# Tuning a nanobody against a Flavobacteriaceae rhodanese-like domain-containing protein

Target sequence: MSFLSSLFGINTKKNKAITSLNANQFKTAIATKNVQLLDVRTVSEFKSGHIKGAKNIDSFSSAFNSEIEKLDKQKAVYVYCKSGVRSKQSAKKLAAVGFTEIYNLKHGLLSYK

Starting nanobody (VHH): QVQLQESGGGLVQAGGSLRLSCAASGTTFRIIHMGWYRQAPGKEREFVATIISGVITDYADSVKGRFTISRDNAKNTVYLQMNSLKPEDTAVYYCAVRAALASVRGTLLDYWGQGTQVTVSS

Predicted complex (target, then binder):
Amino acid sequence: MSFLSSLFGINTKKNKAITSLNANQFKTAIATKNVQLLDVRTVSEFKSGHIKGAKNIDSFSSAFNSEIEKLDKQKAVYVYCKSGVRSKQSAKKLAAVGFTEIYNLKHGLLSYK
Amino acid sequence: QVQLQESGGGLVQAGGSLRLSCAASGTTFRIIHMGWYRQAPGKEREFVATIISGVITDYADSVKGRFTISRDNAKNTVYLQMNSLKPEDTAVYYCAVRAALASVRGTLLDYWGQGTQVTVSS
């Protein structure tokens, strides 16, 4: 069953602004120019290797909220971390401040190749 | 408010083709996701195809290789090209749209069309 088969559900608890993508879907989506791509891991993790073009905004940083306000809320934002947990939480924070199109990498970099 | 109008349904013999269209209209809005669902008599509505981010497509296993979803952003219209139609494809086809409304910050709503009948005879 595809991740997207329940996108338009009648009774879903899921935030409508947040869509979780598998690795292939995520790769396809971020291949376009000028995507807002966020790595919400620590600075140390980011320096050890990250997806090309990603901006690092540590999900635990006190600056997280101010950094995400610099992004364009009328555009898609793509978020990832190592396992998908931090990025799913960060996606909820993005939705709370008015982002309407948020894509989370399901299972994070662990699933990304 | 967004209104959806499906068109392109009809009666076709098995092995034939149809192209469905769904045009979104209304007050100022931005289309986030679009998709197609179908419902045969006595059955639950089921997923057919979706297009998100303008580039990511996904399909039900029963239609893979036969159906193609596409989108014209300038016309706010989604299409479903249906080839190699089978009697079991007979259903009312509904388009679904998730839209961000310009009048209310951060508000996303899902809209459904009224449906278009597709009947595939053997």

The site on this rhodanese-like protein combined an N-terminal stretch bearing L4, L7 and F8, strand residues including T19, L21, Y78, E101 and Y103, a helix around Q25, and loops at K16 and T100. Numbering is sequential along each chain and follows no antibody scheme.

All structures and binding outcomes here were computed by a model, with nothing measured. Each step was compared with the template, meaning the best design up to that point.

## Step 1

The first substitutions were S to N at position 53, L to F at 108 and L to Y at 109. In CDR2, S53 had hydrogen-bonded to target Y78 and, through its backbone, Y103. In CDR3, L108 had rested against target K16, A17 and T100, while L109 grazed K16.

Predicted binding was greatly reduced, and the starting design remained the template. No reliable complex emerged, so crowding by the larger side chains was only a guess.

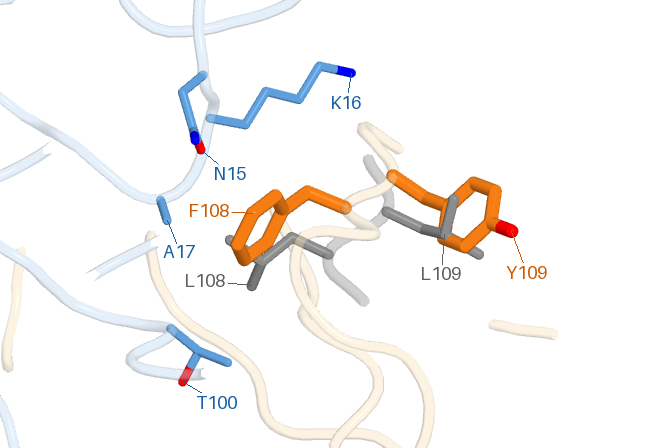
L to F at 108 and L to Y at 109, with old side chains gray, new ones orange, and target N15, K16, A17 and T100 blue. The close-ups each come from a single predicted structure, whose polar contacts are dashed; only those that persist from model to model count as bonds in the text.

## Step 2

This step combined I to V at position 52, D to E at 58 and G to S at 106. Both CDR2 residues, I52 and D58, had touched target L4, and D58 hydrogen-bonded to target S2. CDR3's G106 had skimmed target G98 and T100.

Predicted binding improved, and this became the template. V52 added contact with target Y103, while E58 kept the aspartate's partners and gained a hydrogen bond to target Q25. S106 stayed peripheral. Glutamate's extra reach may have helped, though it was not tested alone.

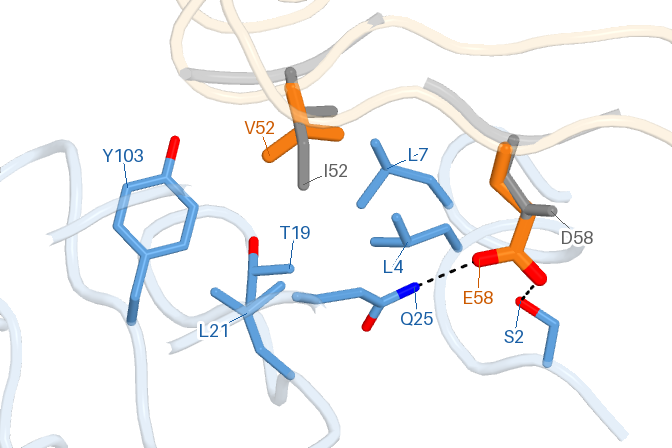
D to E at 58 and I to V at 52, with target S2, L4, Q25 and Y103.

## Step 3

Next came H to I at position 33, S to F at 53, E to F at 58 and L to S at 108. CDR1's H33 had contacted target L7, F8 and Y103 and hydrogen-bonded to T19. S53 had met target Y103, E58 target S2, L4 and Q25, and L108 the target's K16/A17/T100 patch.

The calculation strongly disfavored the set and gave no trustworthy placement. Neither isoleucine nor phenylalanine could supply the side-chain hydrogen bonds of H33 and E58, one plausible cost.

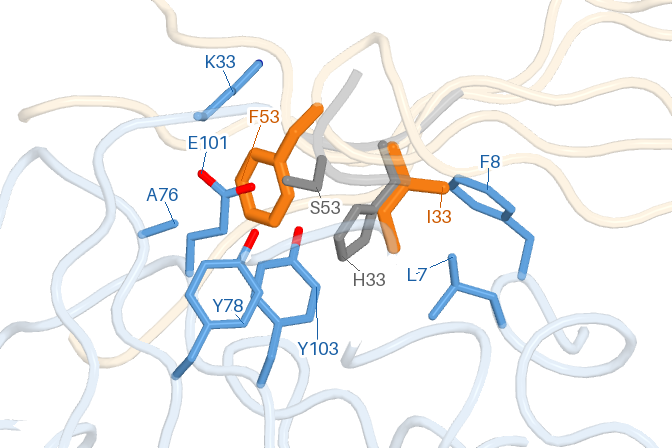
S to F at 53 and H to I at 33, overlaid on the template's pose, with target L7, F8, Y78 and Y103.

## Step 4

CDR2 received V to Y at position 52, S to M at 53, I to M at 56 and E to Y at 58. V52 had touched target L4 and Y103, S53 target Y103, I56 target L21, Q25 and A29, and E58 target S2, L4 and Q25.

Predicted binding was far weaker. The bound arrangement was uncertain, but this closely fitted loop probably could not absorb so much bulk.

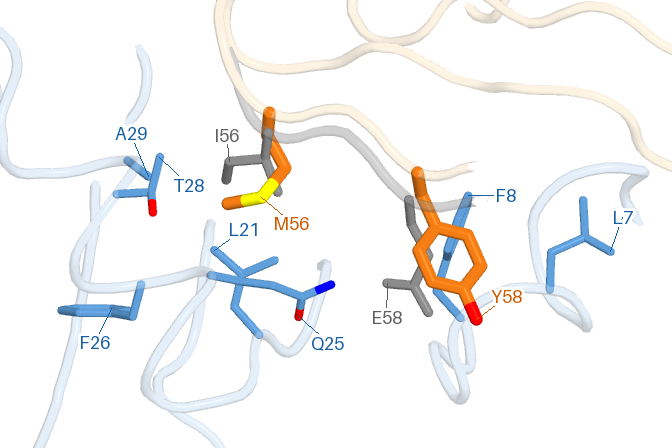
I to M at 56 and E to Y at 58, with target L21, Q25 and A29.

## Step 5

The substitutions were S to E at position 53, which had lain against target Y103, and S to G at 106, on the fringe of target G98 and T100.

The pair was expected to reduce affinity. E53 hydrogen-bonded to target Y78 but sat near target E101. Repulsion between the carboxylates may have outweighed both that bond and a new salt bridge from binder D110 to target K16.

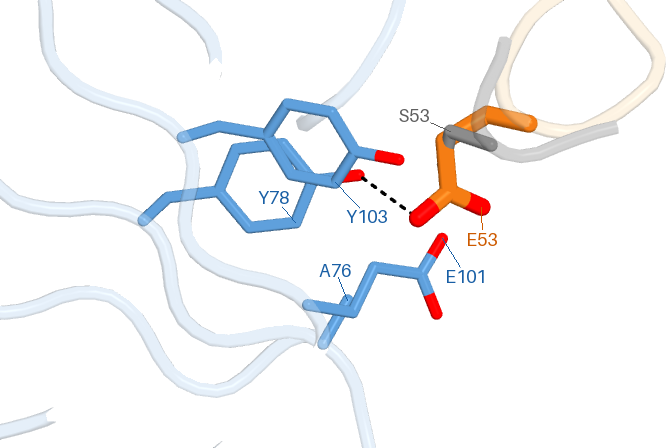
S to E at 53, with target Y78, E101 and Y103.

## Step 6

This variant carried M to L at position 34, I to F at 56, L to Q at 109 and D to G at 110. M34 and L109 had only brushed target F8 and K16, respectively. I56 had sat against target L21, Q25 and A29, and CDR3's D110 against target F8 and K16.

Predicted binding fell sharply, leaving no dependable structure. Glycine may have removed support around target F8, or the ring at 56 may have fitted poorly.

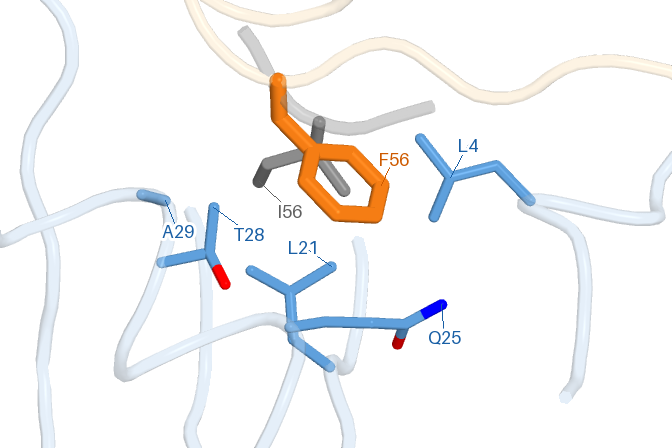
I to F at 56, with target L21, Q25, T28 and A29.

## Step 7

Here T to E at position 50 joined S to F at 53 and L to I at 108. CDR2's T50 had contacted target L4, S53 target Y103, and L108 the target's K16/A17/T100 patch.

The combination was heavily disfavored by the calculation, with no convincing complex. A charge beside a leucine and a ring in a serine's space were both plausible liabilities.

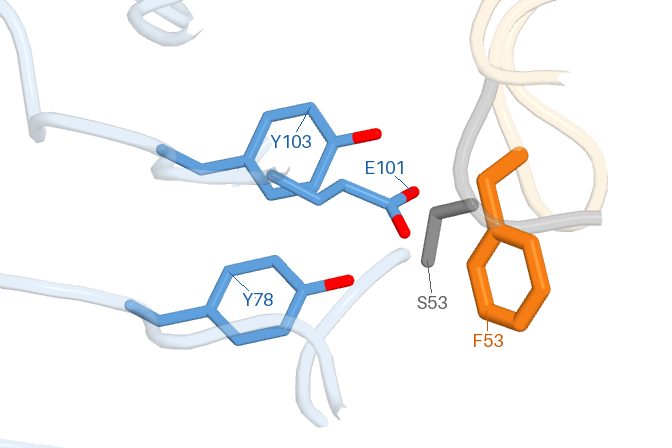
S to F at 53, with target Y78, E101 and Y103.

## Step 8

The substitutions were S to V at position 53, V to I at 97 and A to L at 100. S53 had met target Y103. In CDR3, V97 had grazed target F8 and A100 had touched target T100.

Predicted binding was weaker. Each new residue kept its partner, and binder I56 reached target T28. However, target Y103 lost its hydrogen bond to the backbone at 53 and its contact with binder V52, while binder R30 lost a hydrogen bond to target T100. Branching at 53 may have disturbed the fit.

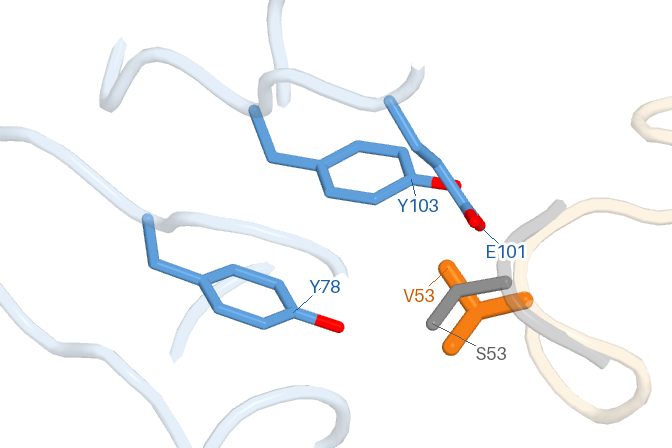
S to V at 53, with target Y78, E101 and Y103.

## Step 9

This step made V to I at position 52, S to A at 53 and L to V at 108. V52 had touched target L4 and Y103, S53 target Y103, and L108 target K16, A17 and T100.

Predicted binding was essentially unchanged, so the step 2 template stayed. I52 switched to target L7, A53 still touched Y103 without the backbone hydrogen bond, and V108 retained leucine's partners. Smaller residues seemed tolerable at 53 and 108.

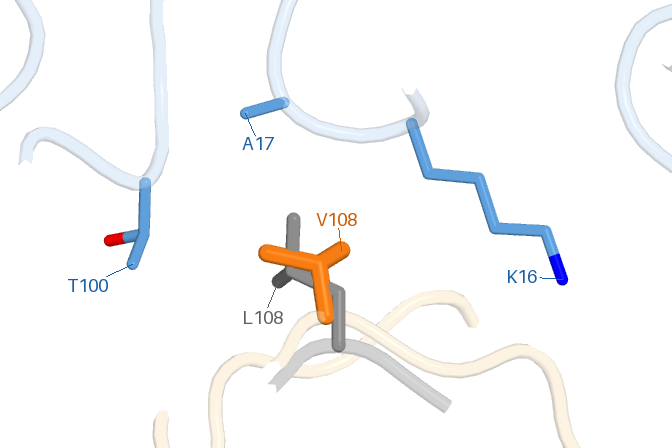
L to V at 108, with target K16, A17 and T100.

## Step 10

Next were M to W at position 34, A to V at 100, V to R at 104 and L to V at 108. M34 had skimmed target F8, A100 had met target T100, and L108 had covered target K16, A17 and T100. CDR3's V104 had no lasting partner.

The set was expected to enhance affinity and became the template. The new residues kept the same partners, with R104 still free. Binder R98 gained packing against target L7, although hydrogen bonds to target Y103 and Q25 disappeared. These contacts did not clearly explain the gain.

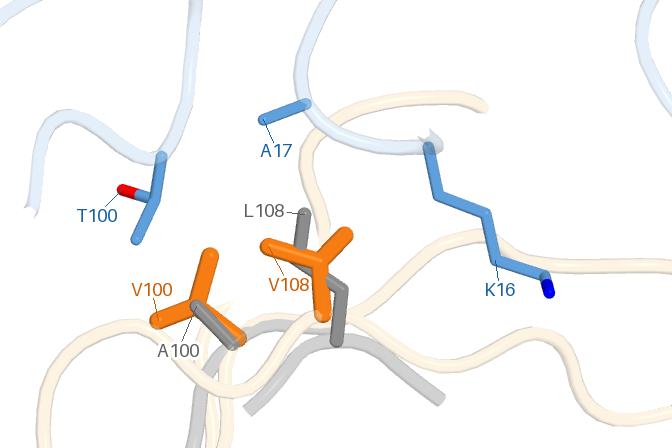
L to V at 108 and A to V at 100, with target K16, A17 and T100.

## Step 11

This variant had G to V at position 35, R to I at 105 and L to D at 109. CDR1's G35 had lightly touched target F8, L109 had grazed target K16, and R105 had made no consistent contact.

Predicted binding was reduced. V35 now pressed against target F8, but binder H33 lost that ring, and binder R98 lost packing with target L7 and a hydrogen bond to the K16 backbone. Despite polar gains at binder E58 and D110, filling this space apparently displaced more useful contacts.

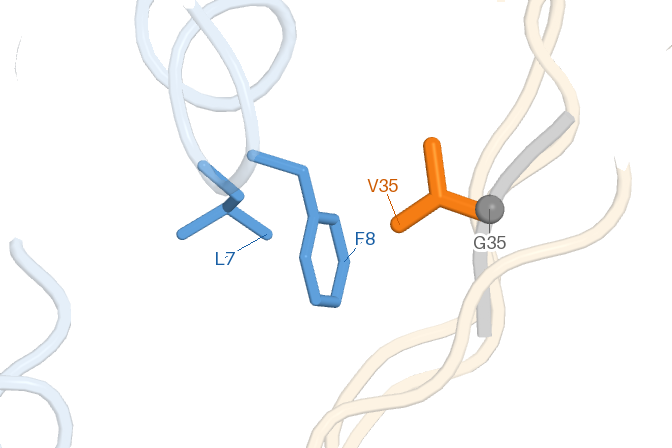
G to V at 35, with target L7 and F8.

## Step 12

The substitutions were I to R at position 56, E to D at 58, R to H at 105 and V to I at 108. I56 had contacted target L21 and Q25, E58 target S2 and L4, and V108 the target's K16/A17/T100 patch. R105 had been free.

Much weaker binding was predicted, and the nanobody shifted. R56 reached target T19 and the S20 backbone, but D58 disengaged and binder H33 lost target L7 and Y103. Since aspartate had made contacts in the starting design, its shortness alone seemed insufficient, and the long arginine may have driven the shift.

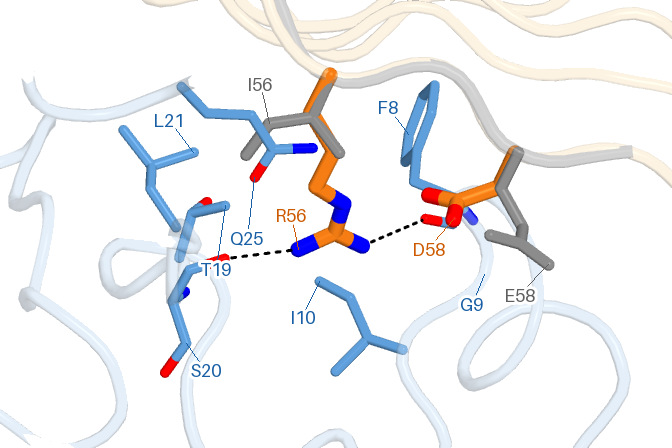
I to R at 56 and E to D at 58, with the template overlaid on the variant's pose beside target T19, S20, L21 and Q25.

## Step 13

CDR3 received S to Y at position 106, V to E at 108 and D to S at 110. S106 had brushed target T100, V108 had covered target K16, A17 and T100, and D110 had adjoined target F8 and K16.

The calculation strongly disfavored this variant and could not place it reliably. Even near a lysine, glutamate may have been a poor replacement for nonpolar packing, and serine may have left target F8 less enclosed.

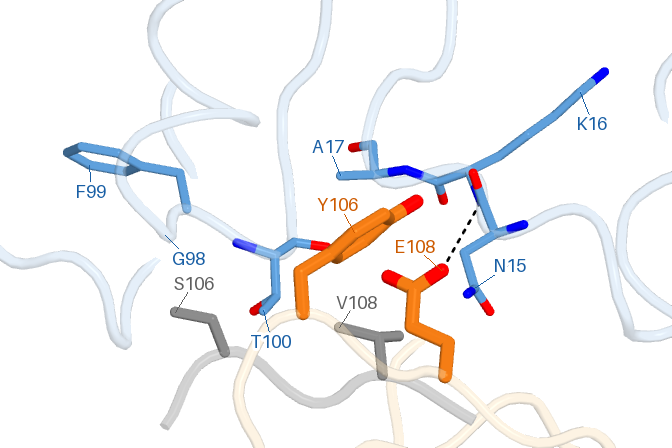
S to Y at 106 and V to E at 108, with target K16, A17, G98 and T100.

## Step 14

This step combined G to L at position 35, E to N at 58 and A to V at 96. Target F8 had rested on CDR3's A96 and just reached G35, while E58 had lain against target S2 and L4.

Predicted binding was greatly reduced. The nanobody moved, neither L35 nor V96 held a contact, and N58 only grazed target Q25. Binder H33 lost target L7, F8 and T19. The larger residues probably filled the hollow that F8 had occupied.

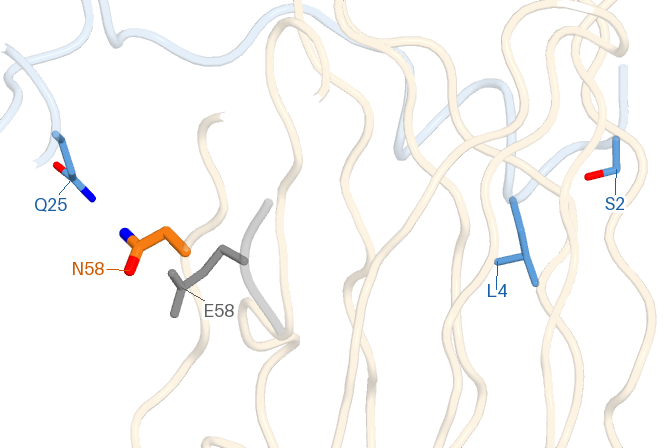
E to N at 58, with target S2, L4 and Q25.

## Step 15

The substitutions were I to G at position 32, G to D at 35, V to L at 52 and D to K at 110. CDR1's I32 had touched target E101, and V52 target L4. G35 had bordered target F8, and D110 had met both F8 and K16.

Expected affinity dropped steeply, with no credible bound structure. Possible causes included a carboxylate buried beside target F8 and a lysine facing target K16.

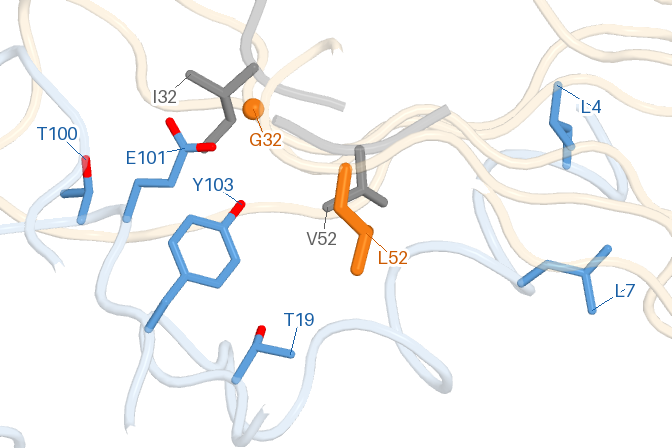
V to L at 52 and I to G at 32, with target L4, E101 and Y103.

## Step 16

Here S to A at position 53 accompanied A to L at 102. In this template, S53 had hydrogen-bonded to target Y78 and leaned on Y103, while CDR3's A102 had no stable partner.

Predicted binding was stronger, and both substitutions entered the template. A53 kept target Y103, and L102 just reached target Q74. Binder I56 gained target T28 and binder E58 regained its hydrogen bond to Q25, though binder R98 lost its bond to the K16 backbone. The serine hydroxyl appeared dispensable, but neither substitution could be credited alone.

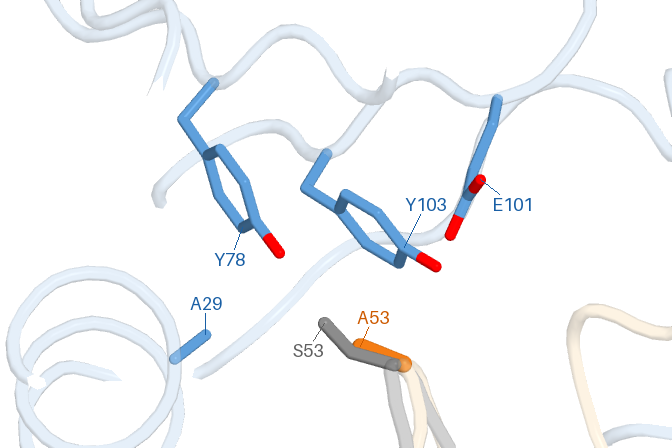
S to A at 53, with target A29, Y78, E101 and Y103.

## Step 17

This variant carried R to N at position 30, I to H at 32, H to L at 33 and A to I at 53. CDR1's R30 had formed a salt bridge with target E101 and hydrogen-bonded to the Q74 backbone. I32 had touched target E101, H33 target L7, F8, T19 and Y103, and A53 target Y103.

Predicted binding was far weaker. N30 disengaged, and L33 kept only target L7 and F8. H32 bonded to the target's T100 backbone and I53 reached target Y78, but these gains apparently could not replace the lost polar anchors.

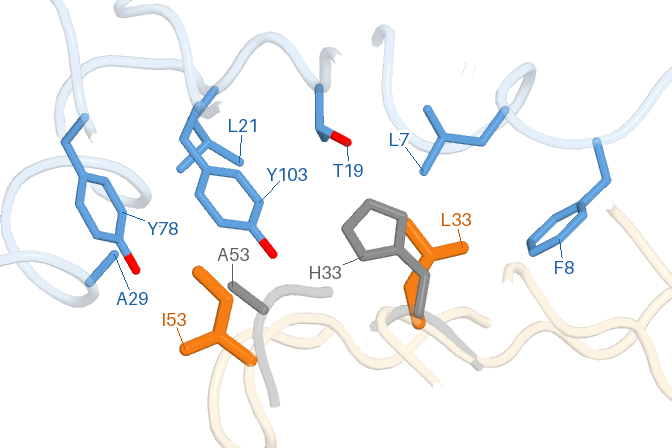
H to L at 33 and A to I at 53, with target L7, F8, T19, Y78 and Y103.

## The resulting design and what the target wants

The step 16 design was the best overall, with far stronger predicted binding than the start. It carried V52, E58 and S106 from step 2, W34, V100, R104 and V108 from step 10, and A53 and L102 from step 16.

Final nanobody: QVQLQESGGGLVQAGGSLRLSCAASGTTFRIIHWGWYRQAPGKEREFVATIVAGVITEYADSVKGRFTISRDNAKNTVYLQMNSLKPEDTAVYYCAVRAVLLSRRSTVLDYWGQGTQVTVSS

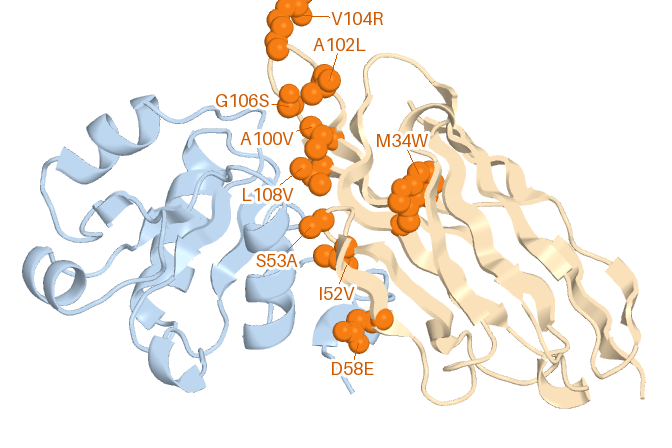
The whole final complex, with the target pale blue, the binder pale orange and side chains that differ from the start as orange spheres.

Because substitutions always came in groups, preferences at single positions remained inferences. The predictions favored an open pocket for target F8, lined by binder H33, Y37, A96, R98, D110 and W112, with G35 leaving room. They also favored keeping binder R30 paired with target E101, and binder H33 bonded to target T19.

In CDR2, the calculation preferred alanine or serine at 53 against target Y103, valine or isoleucine at 52, isoleucine at 56 against target L21, and glutamate at 58 spanning target S2, L4 and Q25. In CDR3, compact nonpolar residues such as valine suited positions 100 and 108 around target T100.

The predictions argued against anything larger than serine at 53, added bulk at 35 or 96, aromatic residues at 56 or 58, polar or aromatic residues at 108, and replacing D110.